# Substitutions in a nanobody modelled against a cyanobacterial DUF433 protein

Target, a DUF433 domain-containing protein from Cyanophyceae: MTHQELETQLLALTPTEKAEAIQILTQTLNQGSYRITKTPGVCGSEACIANTRIPIWLLVESRRLGITEAQLLNDYPHISAADLVNAWAYANAHPEEIAAAIDKNEAA

Starting nanobody (VHH): QVQLQESGGGLVQAGGSLRLSCTTSGFTDSDLAMSWFRQAPGEEREFVGEIFWPVGITRYADSVKGRFTISRDNAKNTFYLQMNSLKTEDTAVYYCARDDVFSPTSDTEWSGPWGQGTQVTVSS

Folding the sequences together gives this model.
Amino acid sequence: MTHQELETQLLALTPTEKAEAIQILTQTLNQGSYRITKTPGVCGSEACIANTRIPIWLLVESRRLGITEAQLLNDYPHISAADLVNAWAYANAHPEEIAAAIDKNEAA
Amino acid sequence: QVQLQESGGGLVQAGGSLRLSCTTSGFTDSDLAMSWFRQAPGEEREFVGEIFWPVGITRYADSVKGRFTISRDNAKNTFYLQMNSLKTEDTAVYYCARDDVFSPTSDTEWSGPWGQGTQVTVSS
């Protein structure tokens, strides 16, 4: 499903259907928060996608540099779209933690 | 077998520059990053910096930020450490290492295969 197809479908929903969709999506996001872990000795204990060494800050910085979600899923075929949604939710909930991790990666 | 070969070390005067190379047999979809570490005599191995791929984002230890740059030659399975404004404190054996996306087991630190290293000596 393309972005345009999804947007068209969402905008065509009735107000009641939109409320139901928001509840479903919110529930999915809450469940996904368990898919972000900090494991001692992995990624320097930075927050990562569960069962990988892929740090959240790397995904956030990639997006800031203009890499699309589609490109990220292609570049990291071991993570899912749900993993990206959870990564964005984590970053929004921990903005200072992610900013500090990104600041450590700035080169001259 | 996967082998890592560091090269390009040598003797250089403080304030000088040097470029190290790390050559590997290849990269796969499971490769997350390539890193540089260094070890001075009598000290523990110290993180220098890394490059994540395929995205190409780098990160560096505070002691080398602004002076060292990591890059990759996509065509040659080689990545580089460009060291500028070298200091005597940069004297060490430099190692490259690779990281894998699927190493969730908590070995405490970077545990990937090590090369033999390349000696960098910075004289005053």

The site combined a helical, largely nonpolar patch around target W57 and L58 with loops carrying R53, I54, Y76 and H78. The binder's second complementarity-determining region (CDR2) covered the patch, while CDR1 and CDR3 met the loops. Residues are numbered sequentially along each chain, not by an antibody scheme.

All structures and effects were computed, not measured, with each outcome drawn from a comparison of predicted interfaces. Each variant was built on and compared with the baseline, the best design up to that point.

## F to W at position 52, I to L at 57, F to Y at 102, S to R at 103

These substitutions were predicted to stabilize the complex greatly and entered the baseline. In CDR2, binder W52 and L57 kept their predecessors' partners, including target W57 and L58. In CDR3, Y102 reached beyond target H78 to I54 and Y76, while R103 stayed peripheral. Binder E50 gained a salt bridge to target R53, and binder R59 lost one to target E46. Broader aromatic packing and the new charge pair may have helped, but no substitution was tested alone.

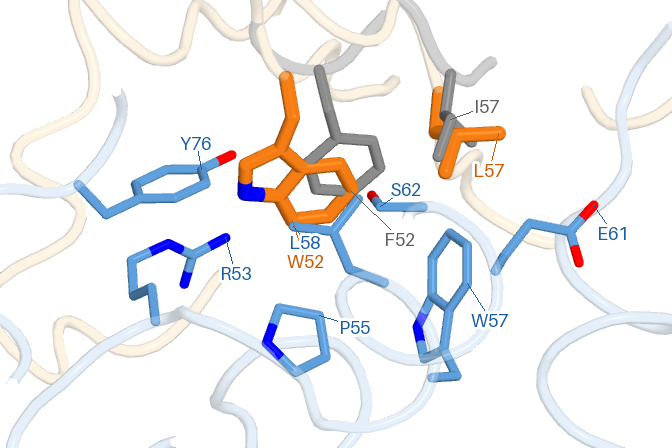
Binder I to L at position 57 and F to W at 52 (old side chains gray, new orange), with target P55, W57, L58 and E61 (blue). The close-ups each come from a single predicted structure, whose polar contacts are dashed; the text counts only contacts that most of the models share.

## R to I at position 59, R to Q at 103, P to L at 104

The variant was predicted to destabilize the complex strongly and was dropped. In CDR2, I59 met target W57 instead of C43 and N105, while L104 in CDR3 added target T39 and V42. However, binder W52 and L57 lost target W57, and binder E50 lost its salt bridge. These losses probably outweighed the added nonpolar contact.

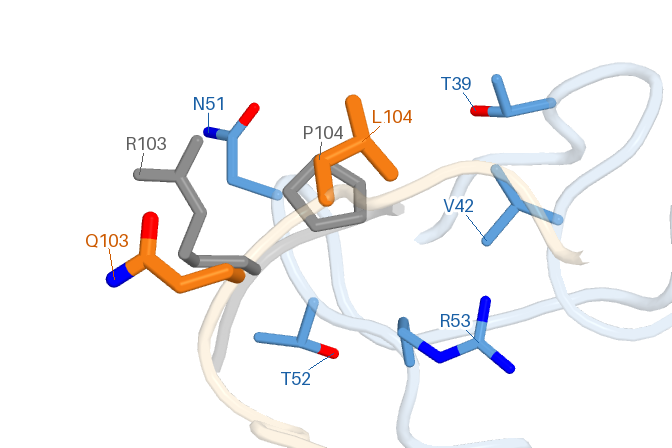
Binder P to L at position 104 and R to Q at 103, near target T39, V42 and N51.

## V to L at position 55, T to L at 58, Y to W at 102, D to E at 107

A large destabilization was predicted, so the baseline stood. No reliable binding arrangement emerged, leaving the new contacts unknown. Previously, binder V55 had rested against target S62 and I67, and D107 in CDR3 had bonded to target G41, G44 and R53. Every replacement was larger, so crowding was plausible despite mostly conservative chemistry.

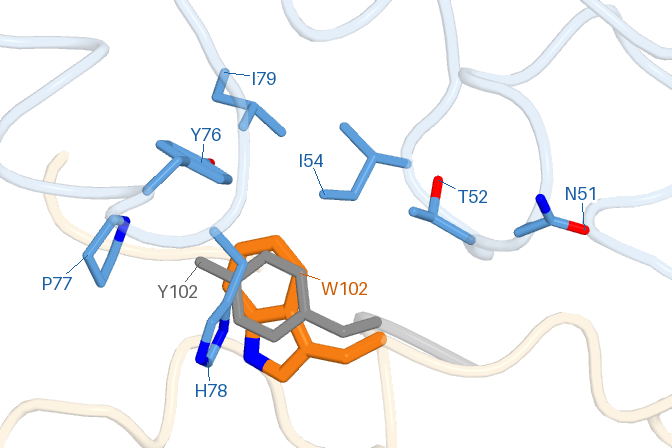
Binder Y to W at position 102, with target I54, Y76 and H78.

## E to F at position 50, W to V at 53, Y to P at 102, S to K at 106

This set was predicted to destabilize the complex severely and was discarded. The binder could not be placed with confidence. It lacked the acid at position 50 that had paired with target R53 and the ring at 102 that had covered target I54, Y76 and H78. Proline may also have distorted CDR3.

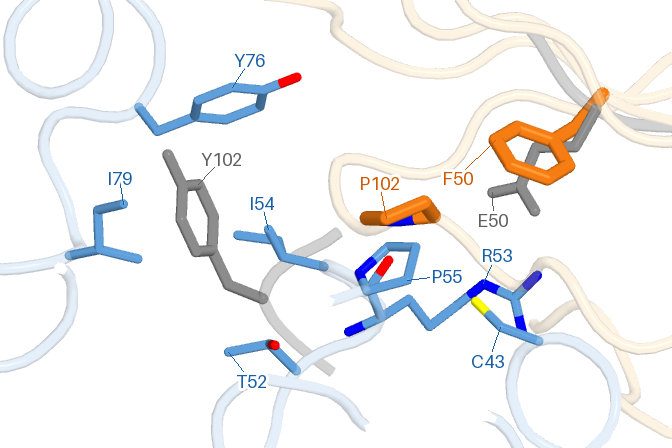
Binder Y to P at position 102 and E to F at 50, laid onto the earlier pose beside target R53, I54 and Y76.

## Y to N at position 102, P to T at 104, T to Y at 105, D to Y at 107

These CDR3 changes were predicted to be strongly destabilizing and were not kept. Binder N102 only grazed target P77 and H78. Binder Y107 leaned on target V42 but lacked the aspartate's hydrogen bonds and salt bridge. Backbone hydrogen bonds from binder positions 101 and 105 to target R53 also disappeared, suggesting a loosened loop.

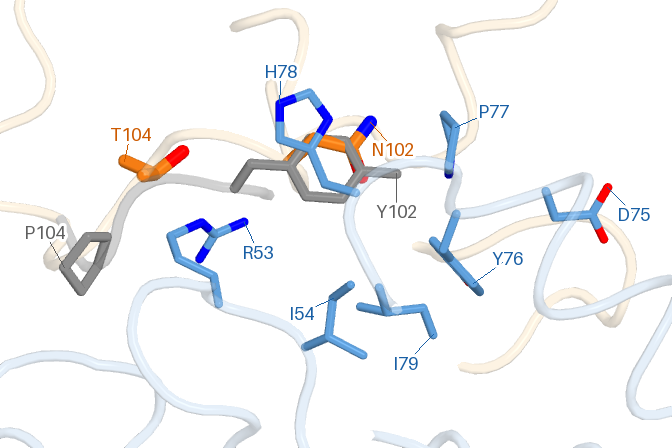
Binder Y to N at position 102 and P to T at 104, near target R53, Y76 and H78.

## W to Y at position 52, R to K at 59, D to I at 99, P to S at 104

The prediction was a much less stable complex, and the baseline remained. Binder Y52 retained the tryptophan's partners, and K59 formed a salt bridge with target E46. Binder S104, however, gave up target N51, and binder E50 separated from target R53. The new charge pair apparently did not compensate.

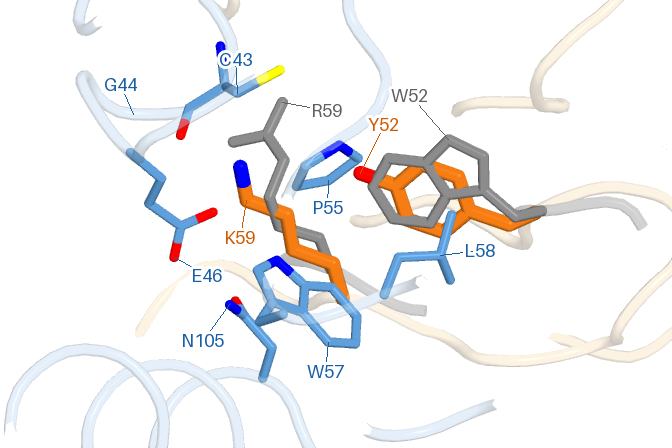
Binder W to Y at position 52 and R to K at 59, with target E46, P55, W57 and L58.

## R to N at position 59, D to E at 99, P to R at 104, S to G at 106

This variant was set aside with a large predicted destabilization. Its placement was uncertain, so contacts could not explain the result. In the baseline, binder R59 had lain against target C43 and N105, and binder P104 against target N51. Removing proline and adding glycine may have made CDR3 more flexible.

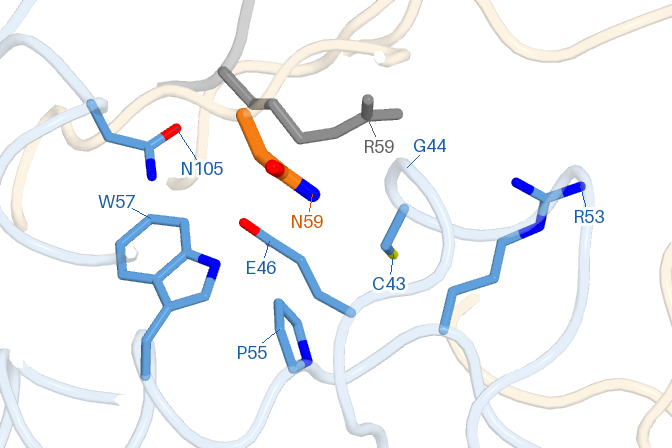
Binder R to N at position 59, near target C43, R53 and N105.

## P to H at position 54, D to M at 100, P to G at 104, D to Y at 107

Together these were predicted to destabilize the complex sharply, and none was retained. No dependable pose was found. Binder P54 had contacted target D75, and binder D107 had engaged target G41, G44 and R53. A neutral tyrosine could not reproduce that aspartate's salt bridge, one possible cause.

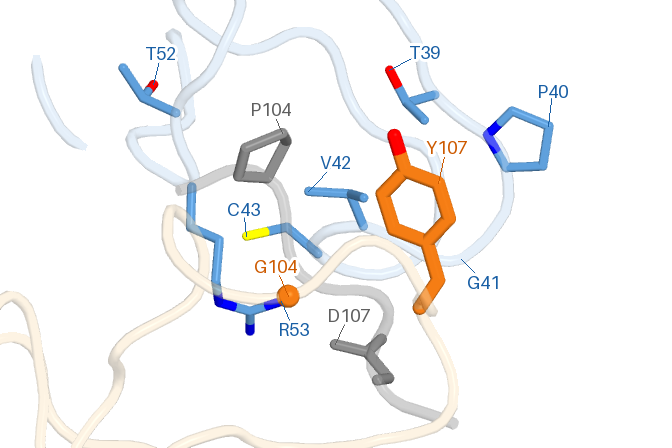
Binder D to Y at position 107 and P to G at 104, laid onto the earlier pose beside target G41, V42 and R53.

## D to E at position 100, Y to T at 102, P to L at 104, S to T at 106

Strong destabilization was predicted, leaving the baseline unchanged. The small binder T102 kept target H78 but no longer reached I54 or Y76, and the salt bridge from binder E50 was lost. New contacts from binder L104 to target T52 and binder T106 to target G41 seemed a poor exchange for the aromatic ring.

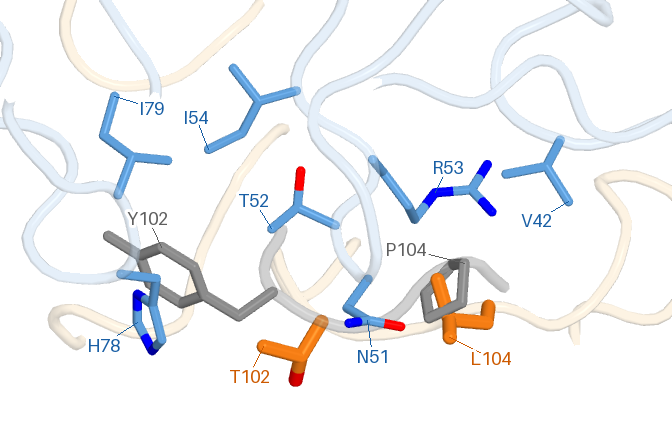
Binder Y to T at position 102 and P to L at 104, with target N51, T52, I54 and H78.

## L to M at position 57, T to A at 58, R to T at 59, P to H at 104

The combination was predicted to destabilize the complex greatly and was rejected. Binder M57 traded the nonpolar target L58 and L65 for the polar N105 and E106, likely a worse match. Binder T59 only brushed target N105, and binder E50 lost its salt bridge. Hydrogen bonds did form from binder A58 to target E106 and binder H104 to target T39, apparently without offsetting the losses.

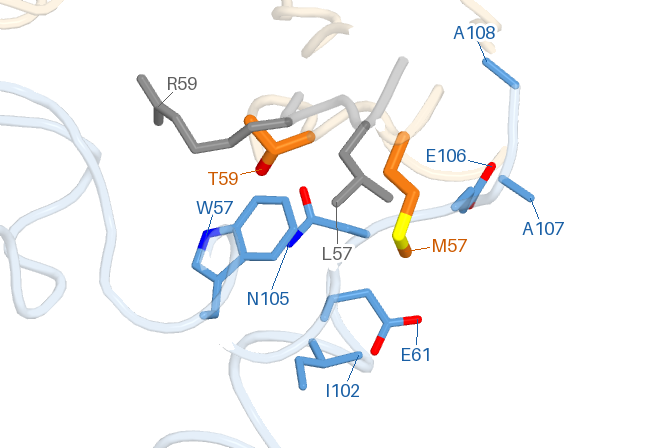
Binder L to M at position 57 and R to T at 59, near target W57, E61, N105 and E106.

## W to K at position 53, V to I at 55, V to Y at 101, S to Q at 106

The complex was predicted to be far less stable, and the baseline was kept. The variant had no trustworthy pose. Binder V101 had sat against target I54 and Y76 while its backbone bonded to that of target R53. Tyrosine may have been too bulky there, though its effect was not isolated.

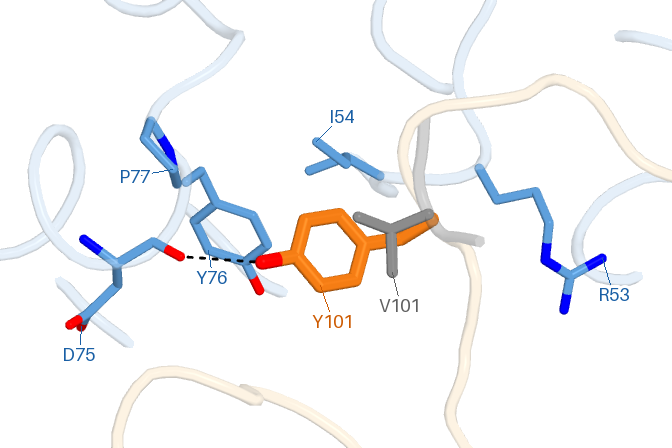
Binder V to Y at position 101, with target R53, I54 and Y76.

## L to Y at position 32, M to I at 34

This CDR1 pair was predicted to stabilize the complex and was carried forward. Binder L32 had touched target Y76, yet neither new residue made a persistent target contact. Instead, binder D31 settled against target Y76 and P77, and binder W52 reached target C43. The benefit was probably indirect, perhaps through a reshaped CDR1.

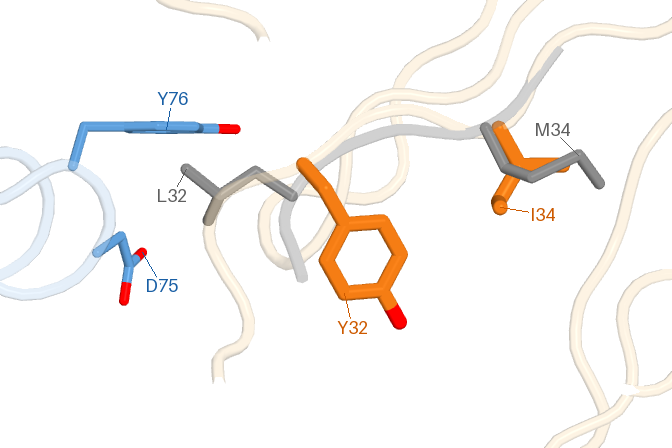
Binder L to Y at position 32 and M to I at 34, with target D75 and Y76.

## W to A at position 53, P to A at 54, T to A at 58

Stabilization was predicted, and these CDR2 alanines joined the baseline. Binder A54 contacted target Y76 as well as D75. Backbone hydrogen bonds from binder position 53 to target Y76 and from 58 to target E106 were lost. Smaller residues may have let the loop settle, but the contacts did not clearly explain the gain.

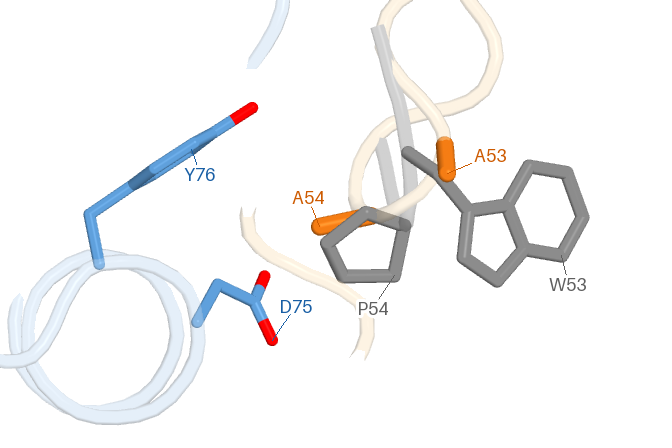
Binder P to A at position 54 and W to A at 53, beside target D75 and Y76.

## D to G at position 31, A to Y at 54, R to N at 59, S to D at 106

These substitutions were predicted to destabilize the complex heavily and were dropped. The binding geometry was unresolved. Binder D31 and A54 had both adjoined target Y76, so removing one side chain and enlarging the other may have spoiled that fit. The shorter binder N59 might also have fallen short of target C43 and N105.

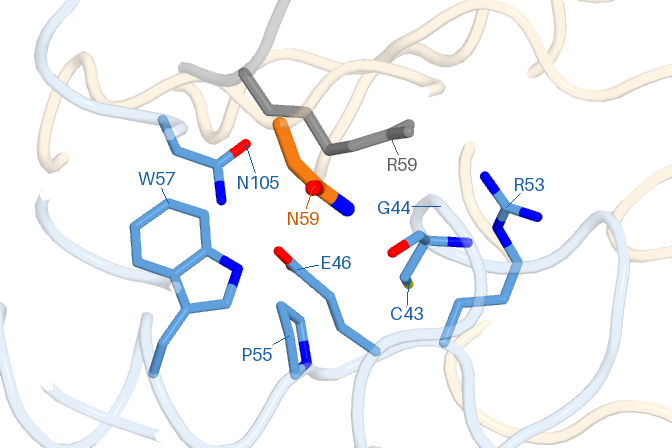
Binder R to N at position 59, with target C43, E46 and N105.

## Y to F at position 102, S to I at 106, D to G at 107

The variant was discarded after a large predicted destabilization. Binder F102 kept the tyrosine's partners and added target T52, whereas I106 and G107 made no lasting contact. Binder D107 had hydrogen-bonded to the backbone of target G41, C43 and G44 and paired with target R53. Losing that network was the likeliest explanation.

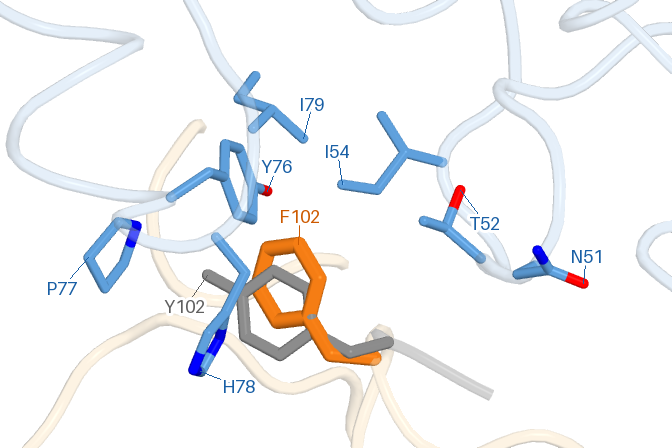
Binder Y to F at position 102, near target T52, I54, Y76, H78 and I79.

## E to R at position 50, W to F at 52, R to Y at 59, D to R at 99

This set was predicted to be highly destabilizing and was not adopted. Binder E50 and D99 had formed salt bridges with target R53. Their arginine replacements lay near target N105 and A108 in a different pose, where binder F52 lacked the tryptophan's contacts with target C43, R53 and P55. Repulsion from target R53 plausibly drove the rearrangement.

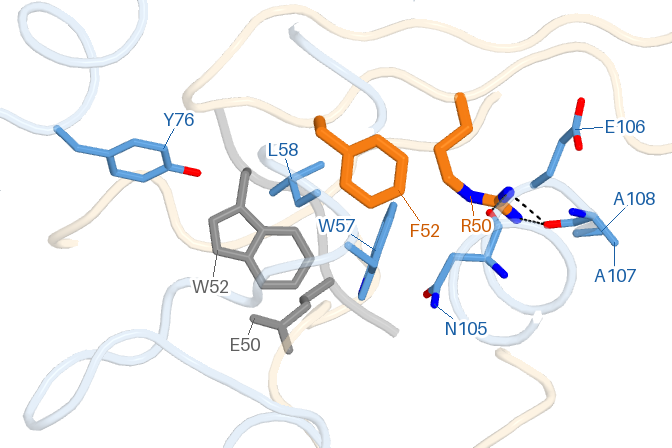
Binder W to F at position 52 and E to R at 50, with target W57, L58, N105 and A108.

## S to N at position 30, D to N at 99, P to A at 104, W to A at 110

The variant was predicted to stabilize the complex and became the baseline. Binder A104 added contact with target V42 and a backbone hydrogen bond to target N51. Unlike proline, alanine has a backbone NH, although other replacements offering one had appeared in destabilized variants, so small size or the accompanying changes may have mattered. Binder N99 gave up the salt bridge to target R53, while positions 30 and 110 stayed off the interface.

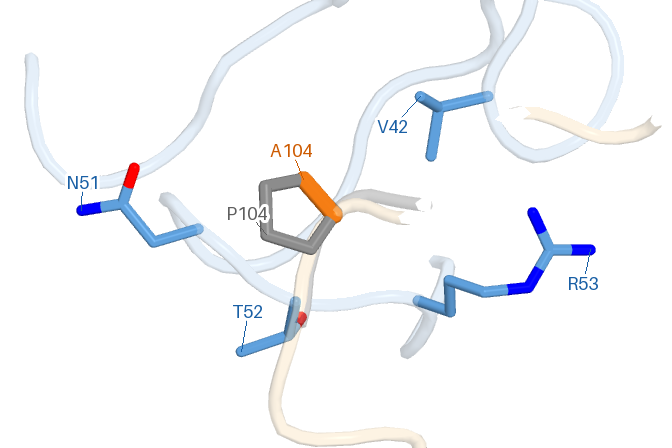
Binder P to A at position 104, beside target V42 and N51.

## E to Y at position 50, V to H at 101

The pair was predicted to destabilize the complex strongly and was not kept. Binder Y50 bonded to the backbone of target N105 instead of pairing with R53. Binder H101 left target I54 and Y76 for P55, and in the shifted pose binder D31 lost target Y76 and P77. Either the missing charge or the larger, more polar histidine could have been responsible.

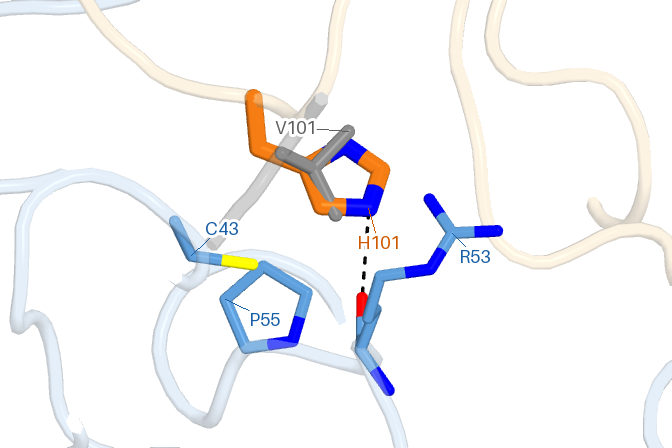
Binder V to H at position 101, with the old binder laid onto the new pose near target C43, R53 and P55.

## W to D at position 52, Y to N at 102

A large destabilization was predicted, and the baseline held. Binder D52 kept target L58 and hydrogen-bonded to target Y76, but lost the tryptophan's contacts with target C43, R53 and P55. Binder N102 retained only target H78. The small polar side chains probably buried much less nonpolar surface than the rings had.

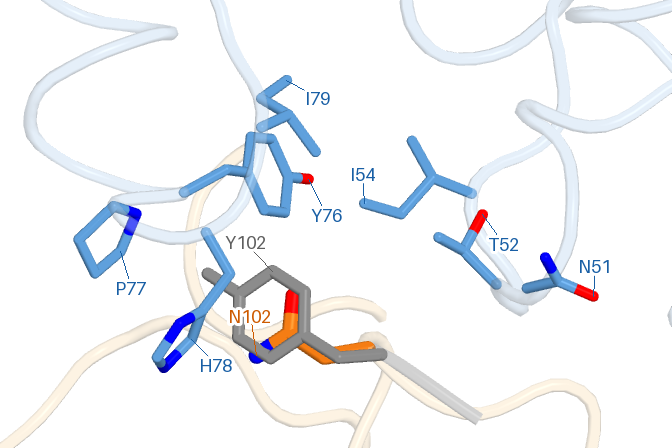
Binder Y to N at position 102, with target I54, Y76, H78 and I79.

## The final design and what the target favored

The best design came from the variant that changed positions 30, 99, 104 and 110. It inherited W52, L57, Y102 and R103, then Y32 and I34, then A53, A54 and A58. Its interface was modelled with confidence, and its complex was predicted to be far more stable than the starting one.

Final nanobody: QVQLQESGGGLVQAGGSLRLSCTTSGFTDNDYAISWFRQAPGEEREFVGEIWAAVGLARYADSVKGRFTISRDNAKNTFYLQMNSLKTEDTAVYYCARNDVYRATSDTEASGPWGQGTQVTVSS

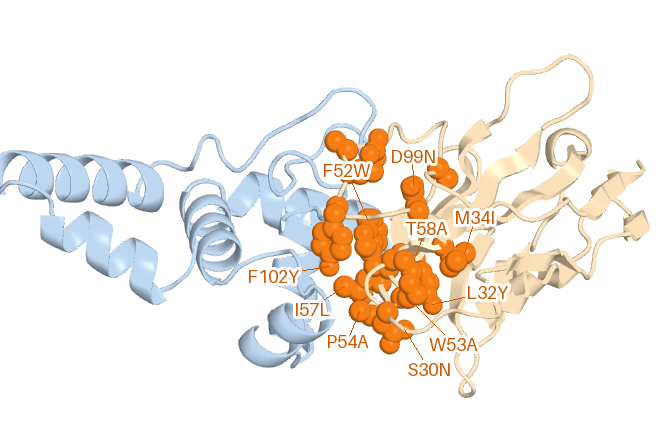
The whole final complex, with the target pale blue, the binder pale orange and side chains that differ from the start as orange spheres.

Because substitutions always came in groups, preferences at single positions remain inferences. The predictions favored a binder organized around target R53, with acids at binder positions 50 and 107 and backbone hydrogen bonds from 101 and 105. Binder D107 also held the target backbone around G41 to G44.

For the nonpolar surfaces, they favored aromatic residues at binder positions 52 and 102: tryptophan against target P55 and L58, and tyrosine against target I54, Y76, H78 and I79. Aliphatic binder V55, L57 and V101 completed the packing, with small alanines at 54 and 104. Binder D31 and R59 supported the edges, the latter despite its like charge near target R53.

The predictions disfavored variants that removed the acids at binder positions 50 or 107, shrank the rings at 52 or 102, replaced R59, or put bulky residues at 54, 101 or 104.